Target, a bacterial virulence protein: MSLFIDHVVITVTDINKSIHFYSNILGMELQEFLSTTDNEKRKSLKFGTQKINLHEASKPFKPHAHNPLPGTMDICFLSEINVNDWIKIFDKFDIKIEDGPVIKTGANGTIKSIYVRDPDKNLIEISNQNY

Starting binder, a nanobody (VHH) of 122 residues: QVQLVESGGGVVQPGRSLRLSCAASGFTILYAKVGWYRQAPGKQRELVASINGDDGSTNYADSVKGRFTISRDNSKNTMYLQMNSLKPEDTAVYYCATAKVDLKLQKLEEHWGQGTQVTVSS

Computed backbone of the complex, before any changes:
Amino acid sequence: MSLFIDHVVITVTDINKSIHFYSNILGMELQEFLSTTDNEKRKSLKFGTQKINLHEASKPFKPHAHNPLPGTMDICFLSEINVNDWIKIFDKFDIKIEDGPVIKTGANGTIKSIYVRDPDKNLIEISNQNY
Amino acid sequence: QVQLVESGGGVVQPGRSLRLSCAASGFTILYAKVGWYRQAPGKQRELVASINGDDGSTNYADSVKGRFTISRDNSKNTMYLQMNSLKPEDTAVYYCATAKVDLKLQKLEEHWGQGTQVTVSS
Repeated sequence: MSLFIDHVVITVTDINKSIHFYSNILGMELQEFLSTTDNEKRKSLKFGTQKINLHEASKPFKPHAHNPLPGTMDICFLSEINVNDWIKIFDKFDIKIEDGPVIKTGANGTIKSIYVRDPDKNLIEISNQNY
Repeated sequence: QVQLVESGGGVVQPGRSLRLSCAASGFTILYAKVGWYRQAPGKQRELVASINGDDGSTNYADSVKGRFTISRDNSKNTMYLQMNSLKPEDTAVYYCATAKVDLKLQKLEEHWGQGTQVTVSS
């Protein structure tokens, strides 16, 4: 394959709420680094071979999306953790399940999904490929 | 790697005060649910105080209500337990703890500090 998603950017209102959600709850690895282009401290959340870059809504790093606004993302993550176990994890962190478990069509066939909201109300889908 | 390091324990006389610190690295304590636990010799570990990351609400064991206060300093990624009016019954090892999903282990994992000893005696 010649094209993969390396990273995406999300724009957030409270970066520490987002770090808690994506790192502590979803298990992504927080990385901090100094940008070589503007010497600004940047934060990212690594998972598998991809990452999410965090931009604060009050001062998004350039270049950025045309409308760098909180709450505009709709993302599906495939997980090896069973969705029933994710339900228990989300319950422990007081995260409401908005929908599911339900059967959906993923990029590589049928997936079993649950839906939650992140701190900026982005739609977060967590799915098992082998439901 | 999540690390929690407690400090501030010691030997004090009854009625005195101590402040425990829990410095966090490898995760943010801001908006995390974090707690203080203690274990006296021969006893099971018990919750002393917790702070809810979402709304900052606090819970205290009945035995410490009005005497202990949990707080955090987000700029230092550090949680505190202010312990006033200490009694001999407060003698224990005090631990801070939180939980985090570990994707490599595919489970929710509890993370504990090494503990700090508090001894209240004449």

The site on the target comprised a helical stretch from N16 to L26, the adjoining loop at G27, and a second helical surface bearing W86, I89, K92 and F93, with E80 and I81 nearby. The nanobody set CDR1 against the first helix and CDR3 across N24, G27 and the second surface. Residues are numbered sequentially along each chain, without an antibody numbering scheme. All structures and effects on binding described here were computed, and none was measured in an experiment.

Each step mutated the template, meaning the best binder up to that point. Step 1 was K100D, in CDR3. The lysine had hydrogen-bonded to target S23 and rested against N24. The mutation was predicted to weaken binding. The variant could not be placed on the target with confidence, but a short, acidic side chain would plausibly fail to reach S23 and could not donate the same bonds.

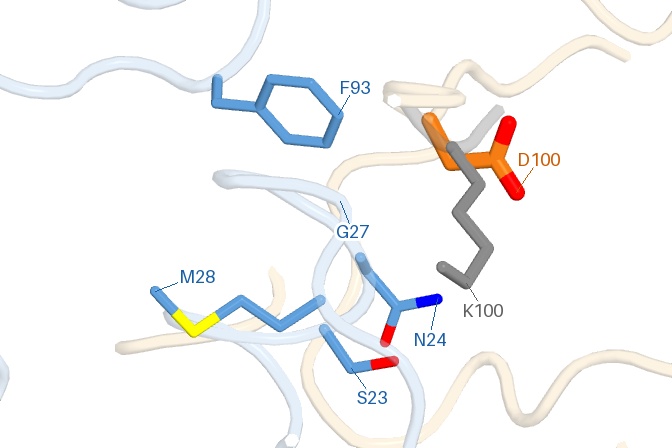
K100D near target S23 and N24, with the old side chain in gray, the new one in orange and target residues in blue. The close-ups each come from a single predicted structure, whose polar contacts are dashed; the discussion ignores those that don't recur across predictions.

Step 2, L108F, replaced a CDR3 leucine that lay against target K92 and F93. This variant was expected to be a weaker binder. No reliable arrangement of the complex emerged, so it is only an inference that the rigid ring fitted this surface less well than leucine.

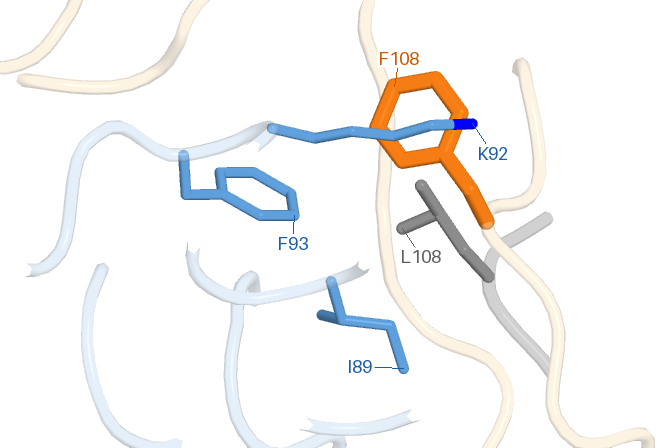
L108F beside target I89, K92 and F93.

Step 3 made L103W in CDR3, where the leucine had sat against target G27. Weaker binding was predicted, and the position of the nanobody became uncertain. A glycine lets a neighbor approach the backbone closely, and tryptophan may have been too bulky for that approach.

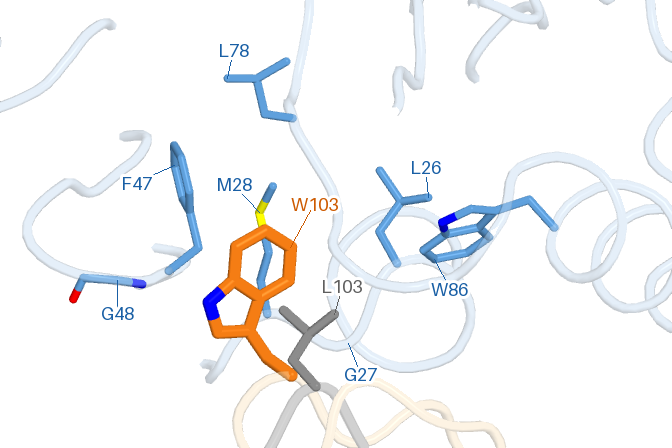
L103W with target L26, G27, M28 and W86.

Step 4 combined Y31V+A99S+L103F. In CDR1, Y31 had hydrogen-bonded to target D14 and, through its backbone, to H20, while touching N16 and K17. Binder A99 had grazed target N24 and F93, and L103 had covered target G27. The set was predicted to weaken binding. With no dependable structure and three simultaneous changes, the loss could not be assigned to any one.

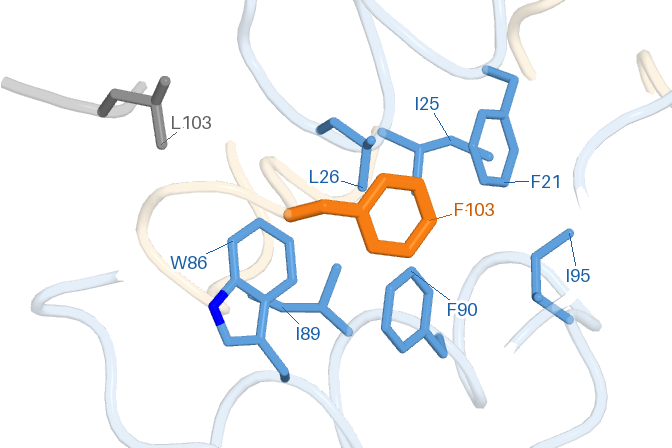
L103F, with the variant laid onto the template's pose, near target I25, L26, W86 and I89.

Step 5 was V101T. This CDR3 valine had shared a backbone-to-backbone hydrogen bond with target N24 and nestled among I25, L26, G27, W86 and I89. The mutation was predicted to strengthen binding, and the variant became the template. Threonine kept the bond to target N24 and the packing with L26, G27 and W86, and added a hydrogen bond to the I25 backbone. Its hydroxyl probably satisfied a polar backbone group in otherwise greasy surroundings, with little change in size.

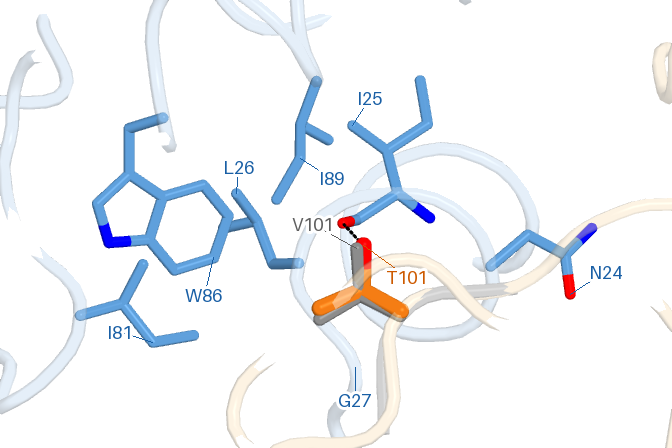
V101T among target N24, I25, L26, G27 and W86.

Step 6, L103G, removed a side chain that now touched target W86 as well as G27. A much weaker binder was expected. The complex was too uncertain to interpret, though glycine would give up the hydrophobic contact and might also loosen CDR3.

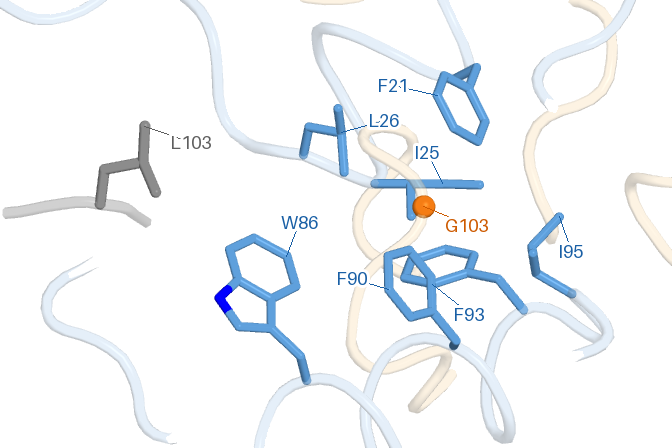
L103G, with the variant overlaid on the template's pose, near target I25, L26 and W86.

Step 7 tried L103W on the template carrying T101, replacing the leucine that met target G27 and W86. It was predicted to weaken binding greatly, again without a trustworthy placement. Together with the glycine result, this suggested that the position needed a hydrophobic side chain of moderate size.

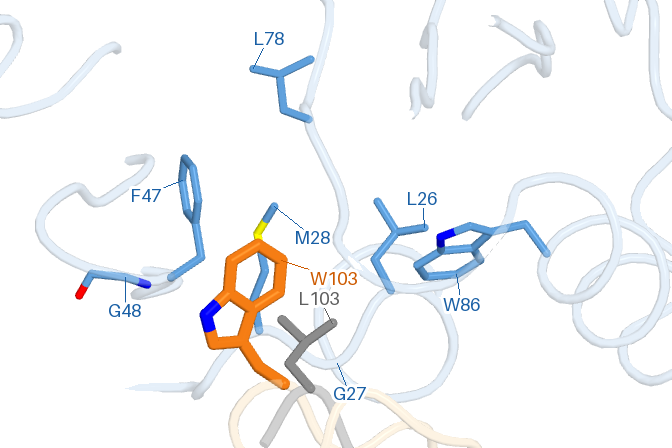
L103W beside target G27, M28, F47 and W86.

Step 8 made D54P in CDR2, where the aspartate had no consistent contact with the target. The variant was expected to be a stronger binder and was carried forward. Proline packed against target N16, K17 and H20. CDR1 contacts shifted too: binder Y31 left target D14 for I19, L30 and a hydrogen bond to K43, while binder F27 came away from target N24. Proline may have helped both by covering the helix and by stiffening its own loop.

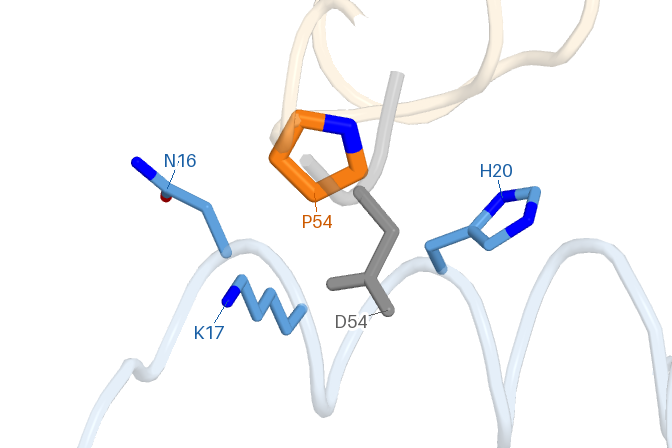
D54P, with the earlier binder laid onto the new pose, against target N16, K17 and H20.

Step 9, D55G, changed the neighboring aspartate, which only brushed target K17. Stronger binding was predicted, so G55 entered the template. Glycine made the same marginal contact, and the contacts therefore did not explain the gain.

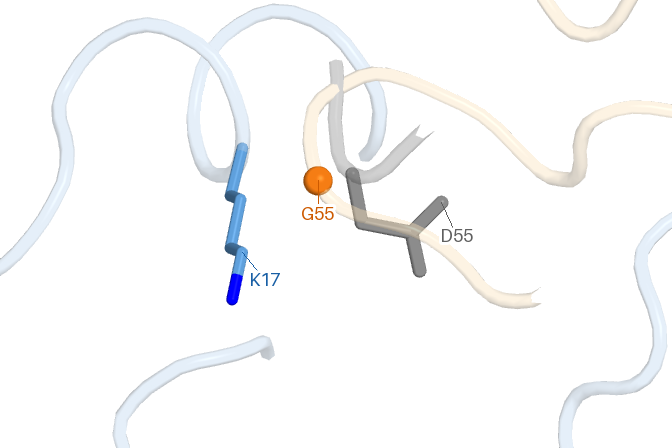
D55G next to target K17.

Step 10 combined A99S+T101A+L103G. Binder A99 had lightly touched target N24, K92 and F93. T101 had bonded to the backbone of target N24 and I25, and both it and L103 had leaned on target G27 and W86. The combination was predicted to weaken binding severely. No credible complex was obtained. L103G had been costly alone and may have sufficed, leaving the effects of the other two unresolved.

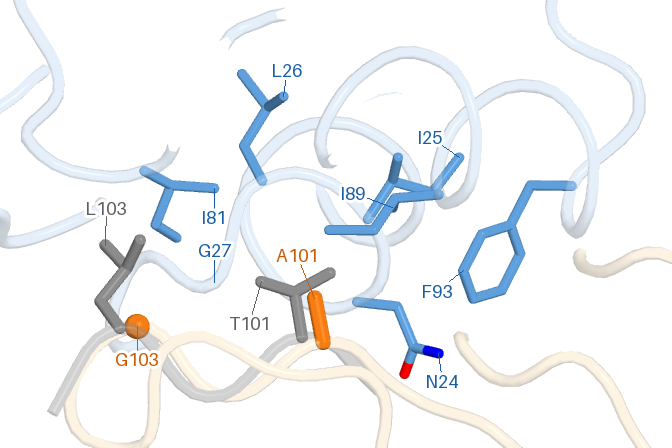
T101A and L103G near target N24, I25, L26 and G27.

Step 11 was K33D+G55D+S57N. In CDR1, K33 had formed a salt bridge with target D94, bonded to the K92 backbone and touched F93. In CDR2, G55 had skimmed target K17, and S57 had no lasting partner. This variant was expected to be a stronger binder and became the template.

Binder D33 hydrogen-bonded to target H20 and still touched F93. The restored D55 formed a salt bridge with target K17, despite the like charge of D14 nearby, and N57 made no steady contact. Elsewhere, the backbone of binder A99 gained a bond to target N24, while binder L30, Y31 and E110 lost interactions with target N16, H20 and K92, respectively. The new polar pairs along the first helix may have outweighed those losses, but no single mutation could be credited.

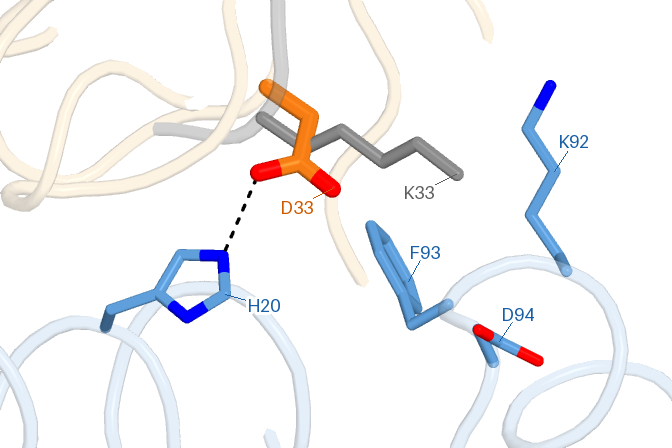
K33D with target H20, K92, F93 and D94.

Step 12, Y31H, replaced the tyrosine that packed with target N16, I19 and L30 and hydrogen-bonded to K43. Predicted binding was about the same, and the template kept Y31. Histidine touched target N16 and I19 and bonded to N16, and binder L30 regained contact with that same asparagine. These gains perhaps offset the shorter reach of the ring.

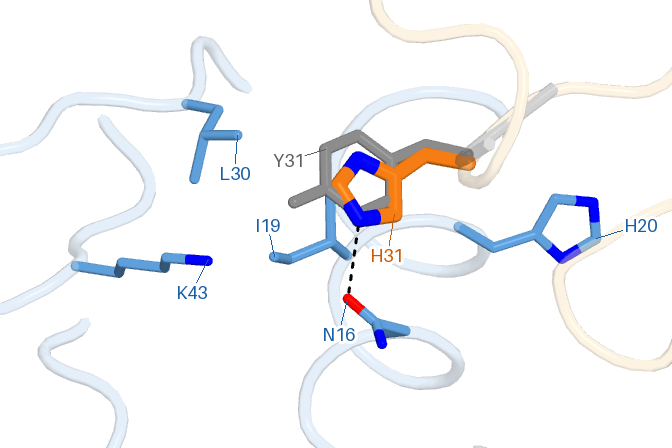
Y31H among target N16, I19, L30 and K43.

Step 13 made P54N, exchanging the proline that lay along target N16, K17 and H20. The result was expected to be a far weaker binder. Asparagine bonded instead to the backbone of target F93, and binder D33 and D55 lost their links to target H20 and K17. CDR2 appeared to have left the first helix, consistent with proline holding it there.

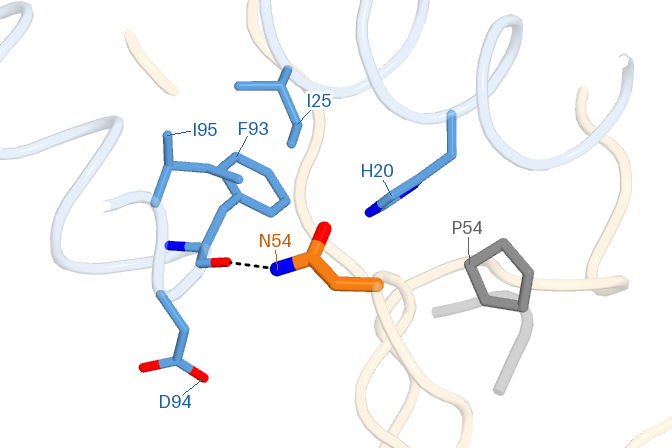
P54N, with the earlier binder laid onto the new pose, near target H20, F93 and D94.

Step 14 was K100R. The lysine had bonded to the backbone of target S23 and pressed against N24. Binding was predicted to be essentially unchanged, and K100 stayed. Arginine also bonded to target S23 and touched N24. Set beside the aspartate result, this suggested that either long, basic hydrogen-bond donor could serve.

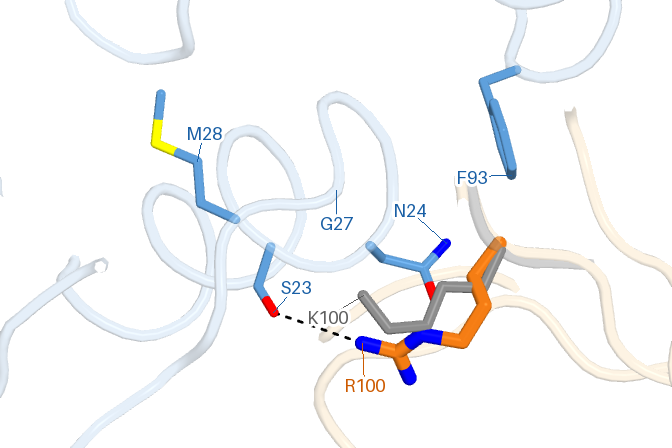
K100R beside target S23 and N24.

Step 15, T101L, replaced the threonine that bonded to the backbone of target N24 and I25 and contacted L26, G27 and W86. The mutation was predicted to weaken binding. Leucine kept the bond to target N24 and additionally reached I81 and I89, but lacked the bond to I25. Binder A99 also lost its bond to target N24, and L108 its contact with target I89. As with valine, hydrophobic packing seemed to be worth less here than a well-placed hydroxyl.

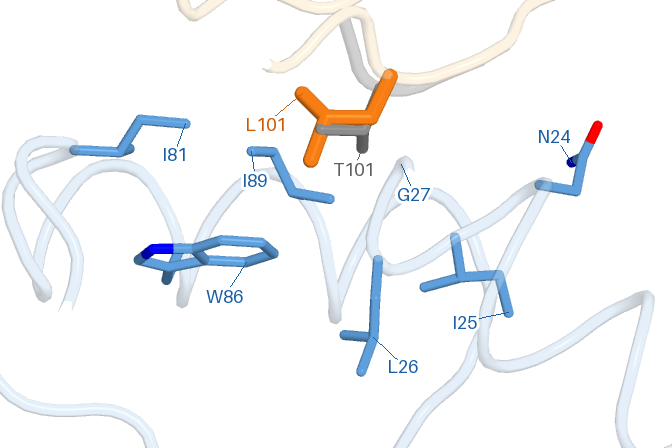
T101L among target N24, I25, I81, W86 and I89.

Step 16 combined G53L+P54R+D55R in CDR2. G53 had just reached target H20, P54 had covered target N16, K17 and H20, and D55 had paired with target K17. A weaker binder was expected. L53 and R54 both met target H20, with R54 extending to F93 and I95, while R55 only grazed target D94. The salt bridge to target K17 was gone, as was the bond from binder D33 to H20. Two arginines may have been unwelcome near that lysine, although the mutations were not separated.

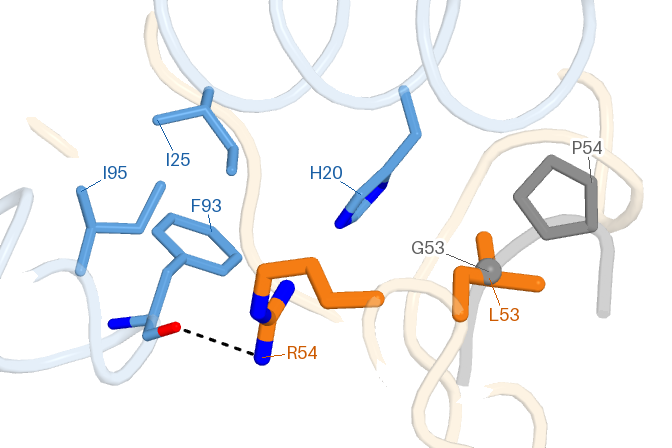
P54R and G53L, with the earlier binder laid onto the new pose, near target H20, F93 and I95.

Step 17, G53Y, put a ring where glycine had made slight contact with target H20. It was predicted to weaken binding sharply. Tyrosine packed against target N16, K17 and H20, and its backbone bonded to H20. However, binder P54 lost target N16, and D55 lost its salt bridge. The ring probably competed for a surface that its neighbors already used.

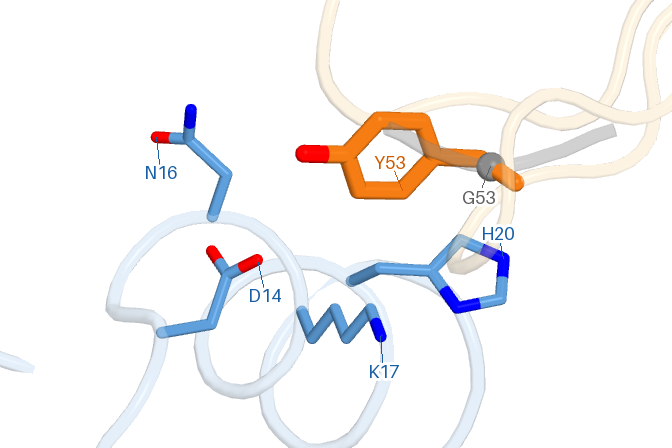
G53Y against target D14, N16, K17 and H20.

Step 18 was D33I+G53N+D55G. D33 had bonded to target H20 and touched F93, G53 had lain at the edge of target H20, and D55 had bridged to target K17. Much weaker binding was predicted. I33 retained only target F93, N53 scarcely met target H20, and G55 had no stable contact, although the backbone of binder Y31 regained its bond to H20. Losing both acidic partners of the first helix was a plausible cause, but the blame could not be divided, particularly as D55G alone had been favorable on an earlier template.

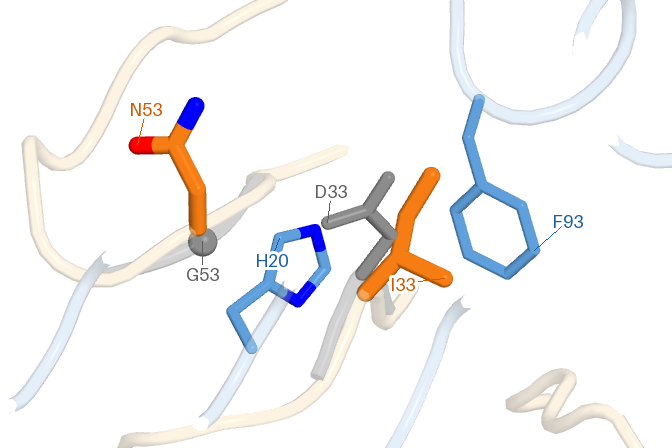
D33I and G53N with target H20 and F93.

The best design overall was the template from step 11, which differed from the start by K33D+D54P+S57N+V101T. It was expected to be a far stronger binder than the starting nanobody, and its interface was predicted with confidence.

Its sequence: QVQLVESGGGVVQPGRSLRLSCAASGFTILYADVGWYRQAPGKQRELVASINGPDGNTNYADSVKGRFTISRDNSKNTMYLQMNSLKPEDTAVYYCATAKTDLKLQKLEEHWGQGTQVTVSS

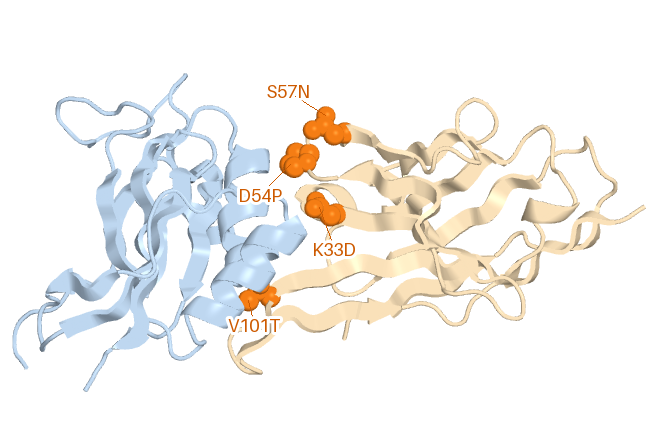
The whole final complex, with the target in pale blue, the binder in pale orange and the side chains that differ from the start as orange spheres.

The predictions favored a binder whose CDR3 engaged the target backbone from S23 to G27. Binder position 101 did best with threonine, which combined compact packing with a hydrogen bond. Position 100 suited lysine or arginine. Leucine was preferred at 103, against target G27 and W86, and at 108, against target I89, K92 and F93. Binder Q106, which met target E80 and I81, was never varied.

Along the first helix, the predictions favored proline at binder position 54, glycine at 53, and tyrosine or histidine at 31. Aspartates at 33 and 55, facing target H20 and K17, were supported only as part of a combination that included N57. The changes to avoid were an acid at 100, leucine at 101, glycine or tryptophan at 103, phenylalanine at 108, asparagine at 54 and a bulky ring at 53. At 53 and 101, larger side chains touched more of the target, yet their neighbors lost contacts and predicted binding fell.